# Designing an antibody against 4a-hydroxytetrahydrobiopterin dehydratase

The target is 4a-hydroxytetrahydrobiopterin dehydratase from Betaproteobacteria.

Target sequence (residues unprefixed): MNKELMNKIKSDLNEWMIHNELLVKEFVFSTFQDAINFVNAVAKIADEADHHPDIFISYNKVKISLITHDLGEISEKDYSLAKEIESLEV

Starting Fv (heavy chain H:, light chain L:, each numbered sequentially): VH: QVQLVESGPGRVKPSQTLSLTCTVSGDSISNSEYAWNWIRQPAGKELEWIGRITSSENTKYNPSLKSRVTISVDRSKNEFSLTLNSVTAADTAVYFCGRFGADGKDDYWGQGTLVTVSS VL: AIQMTQSPSTLSASVGDRVTITCRASQDVRRELAWYQQKPGKAPKLLIYDASKLASGVPTRFSGSGSGTEFTLTISSLQPDDFASYYCQQRYELITFGRGTKVEIK

All structures and binding effects here are computed predictions, not experimental measurements.

## The CDR3 loops and their heavy-chain neighbours

What does H:D106S + L:L94G do to the starting design? Computed binding goes up, and this becomes the working design. Neither position, in CDR-H3 and CDR-L3 respectively, holds a steady target contact before or after. Elsewhere, the H:Ala102 backbone gains a hydrogen bond to target Lys77, while H:Lys60 loses its salt bridge with Glu21. The benefit may come from how the loops settle, and neither mutation can be credited alone.

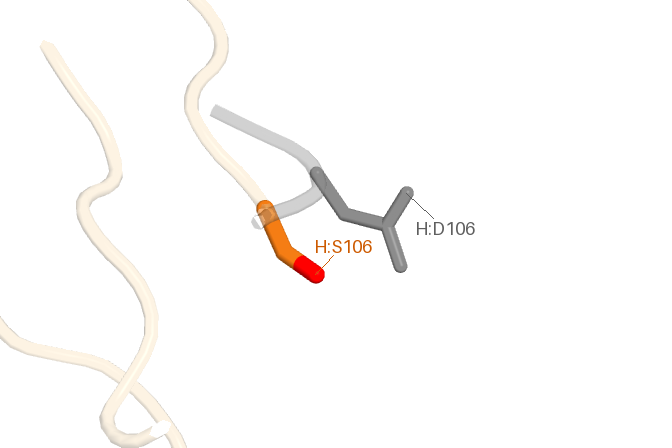
H:D106S, with no target residue near enough to draw; close-ups show old side chains in gray, new ones in orange and target residues in blue. Dashes in these pictures mark polar contacts in a single prediction; the text follows the consensus of the predictions, so the two can differ.

How does H:Y34N + H:G101L fare? It is a far poorer predicted binder and is dropped. H:Tyr34 in CDR-H1 only grazes target Leu71, as H:Gly101 in CDR-H3 does Asp70, yet the variant cannot be placed reliably. Losing such light contacts hardly explains this, though leucine may crowd a spot where glycine fits.

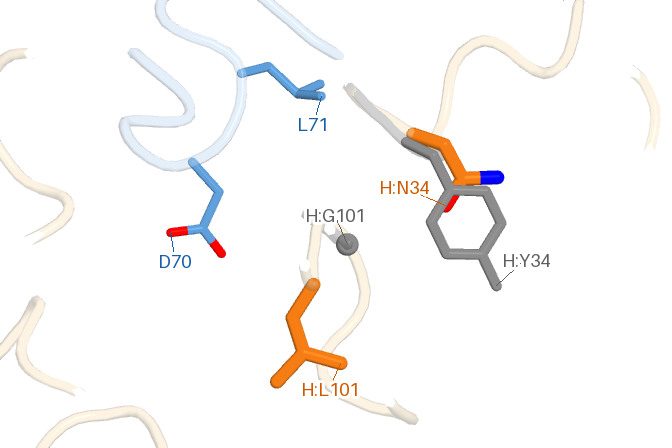
H:Y34N + H:G101L beside target Asp70 and Leu71.

What if tyrosines enter CDR-H2 and CDR-H3 through H:T54Y + H:G104Y? The pair is expected to hurt greatly and is not kept. In the working design, H:Thr54 hydrogen-bonds to target Glu73 and rests against it, while H:Gly104 skims Asp70. The variant has no dependable pose. Either ring may be too bulky, and tyrosine holds its hydroxyl much farther out than threonine does.

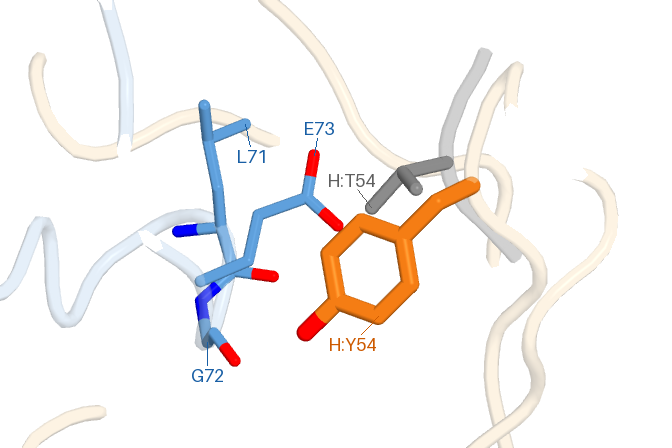
H:T54Y laid onto the earlier pose, near target Leu71, Gly72 and Glu73.

What follows from H:F100I alone? It is predicted to strengthen binding and joins the working design. The CDR-H3 phenylalanine has no lasting target contact, whereas isoleucine packs against Asp70. H:Arg52 also gains packing against target Leu71. The smaller, branched side chain probably lets this target loop sit more snugly.

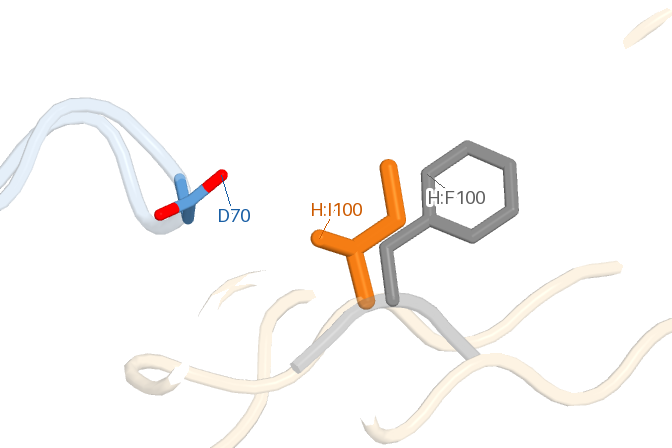
H:F100I beside target Asp70.

## Around target Asp54 and the loop from His69 to Glu73

How does the model treat L:E32I + L:R91Y? Computed binding falls steeply, so the working design stands. L:Glu32 in CDR-L1 lies against target His69, close to the like charge of Asp70, and L:Arg91 in CDR-L3 forms a salt bridge with Asp70. No trustworthy pose remains after the change. Losing the bridge may outweigh any relief from repulsion, but this step does not separate the two.

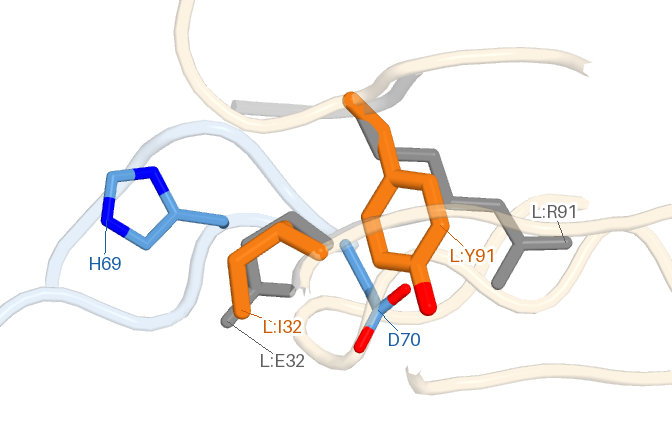
L:E32I + L:R91Y laid onto the earlier pose, with target His69 and Asp70.

Does H:A35L + H:D103S help or hurt? It is expected to hurt badly and is set aside. H:Ala35 in CDR-H1 nestles against target Leu71, and H:Asp103 in CDR-H3 just brushes Asp70. The variant's placement is uncertain. Leucine may overfill a space suited to a methyl group, although the serine could also matter.

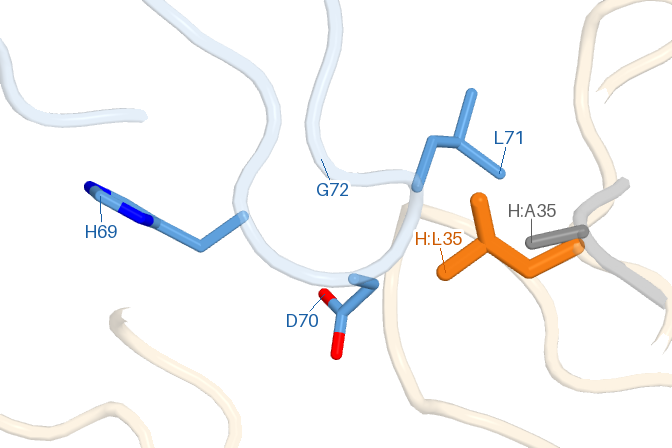
H:A35L laid onto the earlier pose, with target His69, Asp70, Leu71 and Gly72.

What about H:Y34M + L:R30F? By the model, this variant is much less likely to bind, and it is discarded. Methionine touches target Leu71 as faintly as tyrosine does. In CDR-L1, however, the salt bridge from L:Arg30 to target Asp54 disappears, and phenylalanine finds no steady contact. That lost charge pair is the likelier cause, though it is not tested alone.

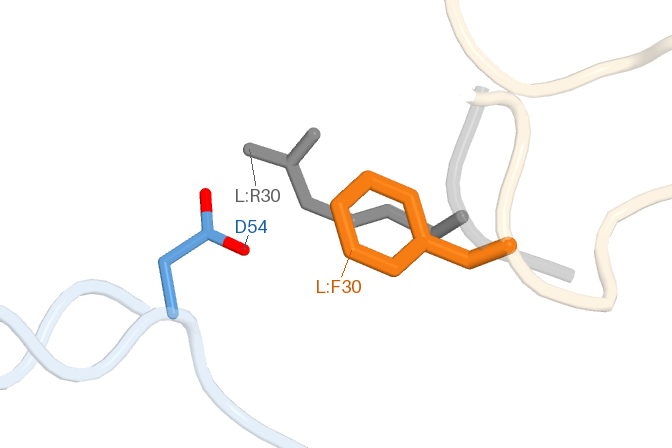
L:R30F beside target Asp54.

What does H:G101P do in CDR-H3? It is predicted to weaken binding sharply, so glycine stays. Glycine lightly touches target Asp70 and Leu71, and proline only Asp70. Its neighbours lose more: H:Ile100 no longer packs against Asp70, and H:Ala102 gives up its backbone hydrogen bond to Lys77. Together with the earlier leucine variant, this suggests that the loop needs glycine's small size or backbone freedom.

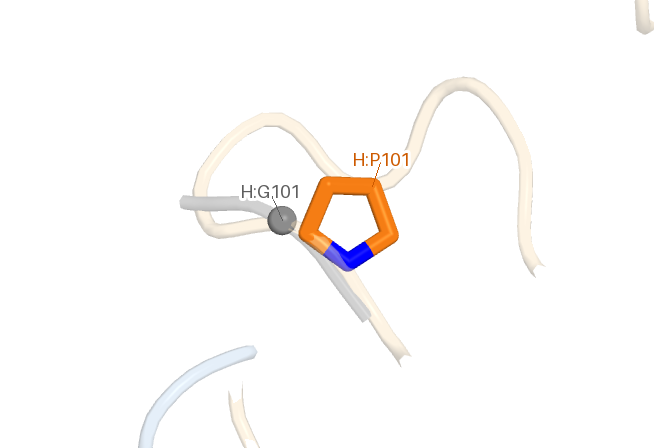
H:G101P, with no target residue close enough to draw.

Where does H:S56A + L:Y92R lead? Computed binding goes far down, and neither mutation is retained. H:Ser56 in CDR-H2 packs against target Met1 and hydrogen-bonds to its backbone and to Glu73. L:Tyr92 in CDR-L3 hydrogen-bonds to Asp54, leans on His69 and bonds to it through the backbone. The model cannot settle on a pose for the variant. Losing either the serine hydroxyl or the tyrosine side chain could account for that.

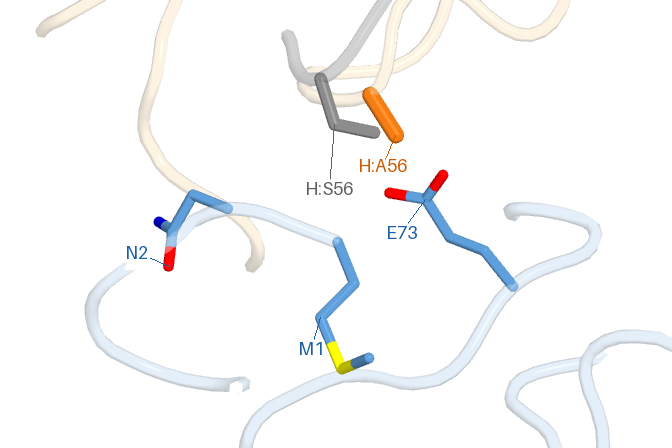
H:S56A beside target Met1, Asn2 and Glu73.

How does H:I100V + L:R91Y compare with the working design? It is a much poorer predicted binder and is left behind. Both original residues engage target Asp70, H:Ile100 by packing and L:Arg91 by a salt bridge, and the variant lacks a reliable pose. Valine shortens the reach, and tyrosine removes the charge. Both steps containing L:R91Y fare poorly, which points to the arginine without isolating it.

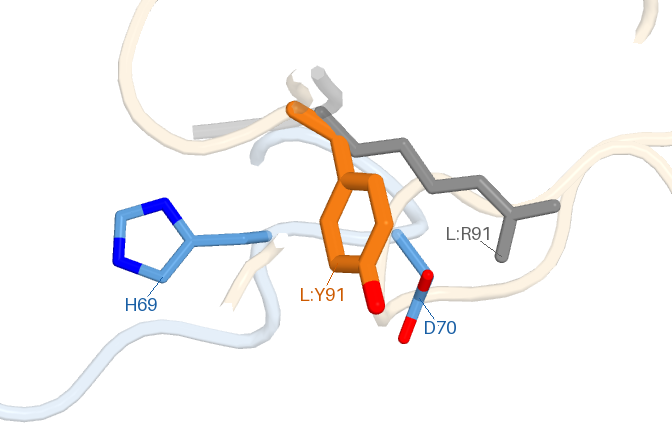
L:R91Y laid onto the earlier pose, near target His69 and Asp70.

## CDR-H2, CDR-H3 and their light-chain partners

What happens when H:K105E reverses a charge in CDR-H3? Computed binding drops a long way, and the working design is unchanged. Neither lysine nor glutamate contacts the target steadily, but the antibody adopts a different pose. Direct contacts do not explain the result.

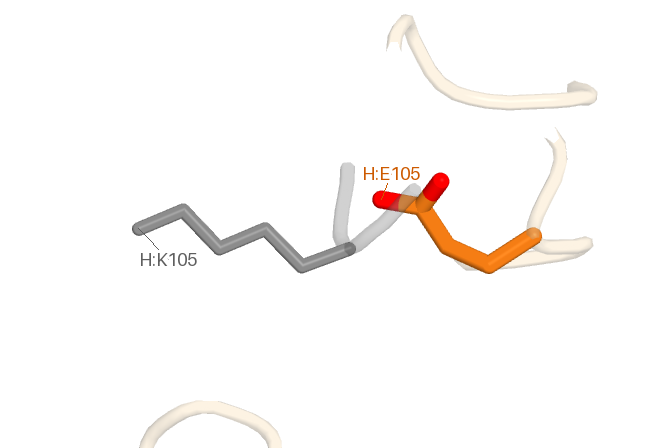
H:K105E, with the old binder laid onto the new pose and no target residue near enough to draw.

What is the effect of H:R52H + L:R91E? The pair is predicted to weaken binding greatly and is rejected. H:Arg52 in CDR-H2 hydrogen-bonds to the backbone of target Leu71 and packs against that residue, while L:Arg91 pairs with Asp70. The variant cannot be positioned with confidence. Histidine may fall short of Leu71, and glutamate would probably repel Asp70.

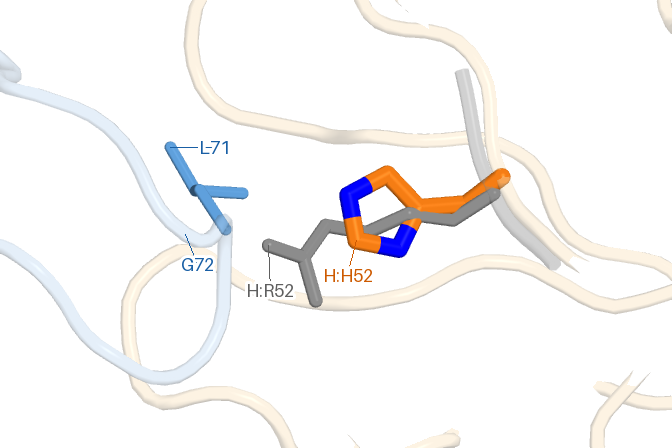
H:R52H laid onto the earlier pose, near target Leu71 and Gly72.

And H:S56W + H:D103H? The model finds it far less likely to bind, so it is not carried forward. The small H:Ser56 links target Met1 and Glu73, whereas H:Asp103 hardly reaches Asp70. No convincing pose emerges with the replacements. Tryptophan plausibly cannot fit or bond as serine does, though histidine may contribute.

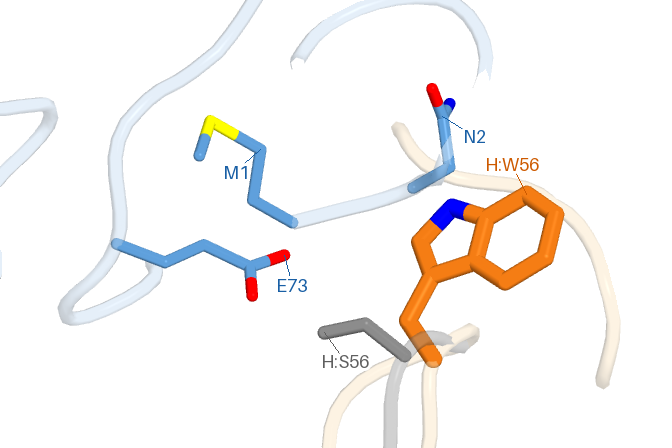
H:S56W beside target Met1, Asn2 and Glu73.

What does H:R52L do on its own? Computed binding plunges, so arginine stays. Leucine is hydrophobic, but its side chain cannot donate arginine's hydrogen bond to the target Leu71 backbone, and the pose becomes uncertain. This step isolates the position. As the histidine variant also suggests, arginine's length and hydrogen bonding probably matter together.

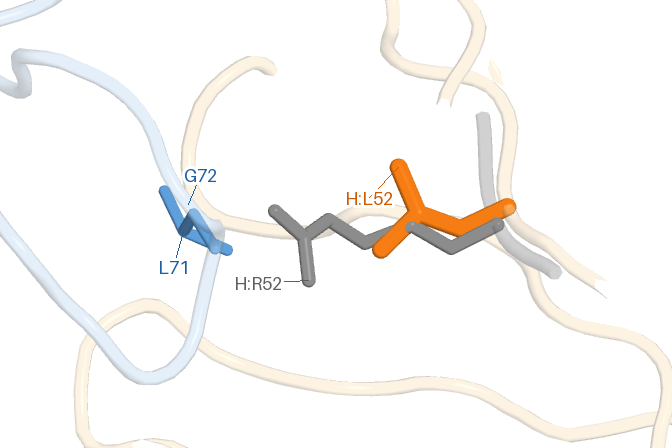
H:R52L laid onto the earlier pose, near target Leu71 and Gly72.

How does H:S56L + L:K53G turn out? It is expected to hurt severely and is dropped. It removes the hydroxyl that bonds to target Met1 and Glu73, along with the CDR-L2 lysine that forms a salt bridge with target Asp50. No firm pose results. Alanine, tryptophan and leucine all lack the hydroxyl of H:Ser56, a plausible common cause, but each comes with a second mutation.

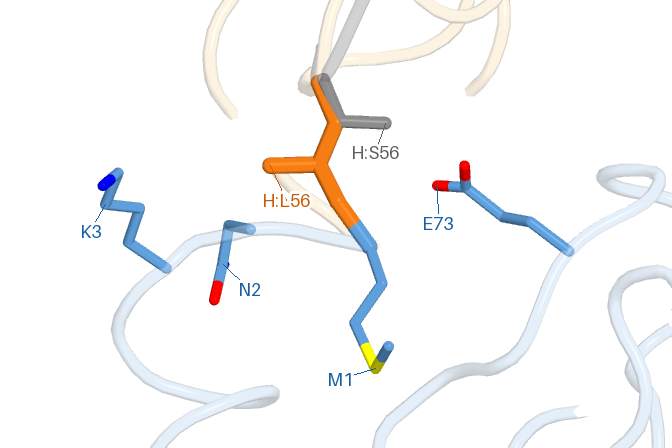
H:S56L beside target Met1, Asn2, Lys3 and Glu73.

What comes of H:K105E + H:S106D? This is a better predicted binder, and both mutations are kept. Neither CDR-H3 position has a steady target contact before or after. Elsewhere, H:Glu33 now packs against target Glu76 and hydrogen-bonds to its backbone, while H:Arg52 loses its packing with Leu71 and L:Tyr92 its hydrogen bond to Asp54. Since H:K105E alone sharply lowers computed binding, restoring the original H:Asp106 makes the difference beside that glutamate, perhaps through loop shape.

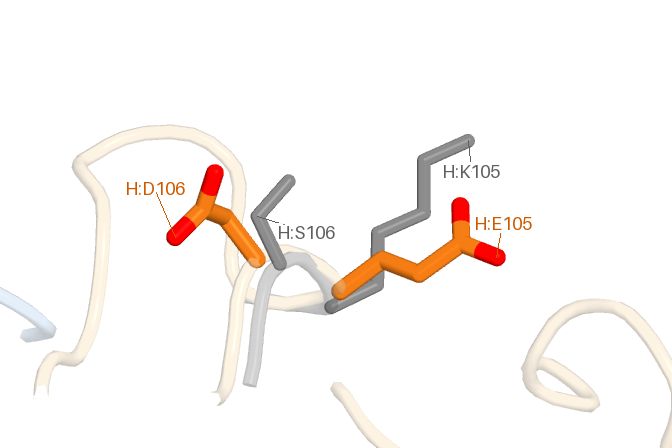
H:K105E + H:S106D, with no target residue close enough to draw.

## The interface as a whole

The last step gives the best design, a far better predicted binder than the start, with a confidently modelled interface. Its net mutations are H:F100I + H:K105E + L:L94G.

Final sequence: VH: QVQLVESGPGRVKPSQTLSLTCTVSGDSISNSEYAWNWIRQPAGKELEWIGRITSSENTKYNPSLKSRVTISVDRSKNEFSLTLNSVTAADTAVYFCGRIGADGEDDYWGQGTLVTVSS VL: AIQMTQSPSTLSASVGDRVTITCRASQDVRRELAWYQQKPGKAPKLLIYDASKLASGVPTRFSGSGSGTEFTLTISSLQPDDFASYYCQQRYEGITFGRGTKVEIK

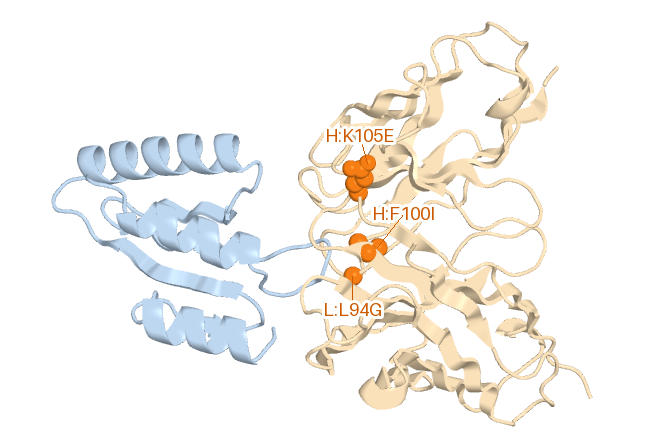
The final complex, with the target pale blue, the binder pale orange and side chains that differ from the start as orange spheres.

The predictions favor a close fit around the target loop from His69 to Glu73. Asp70 is met by branched, hydrophobic H:Ile100 and positive L:Arg91, and His69 by aromatic L:Tyr92 alongside L:Glu32. Leu71 takes small side chains at H:Ala35 and H:Ala102, plus the long hydrogen-bond donor H:Arg52. Short hydroxyl side chains at H:Thr54 and H:Ser56 suit Glu73.

Around that core, the models favor positive L:Arg30 and L:Lys53 opposite target Asp54 and Asp50. Hydrogen bonds run from H:Ser32 to Asn2, from H:Glu33 to Glu76 and from the H:Ala102 backbone to Lys77.

The predictions argue most directly against leucine replacing H:Arg52, proline replacing H:Gly101, and H:Glu105 beside serine rather than aspartate at the next position. Paired mutations also caution, less conclusively, against enlarging the small interface residues or removing the positive charges that face the target's aspartates.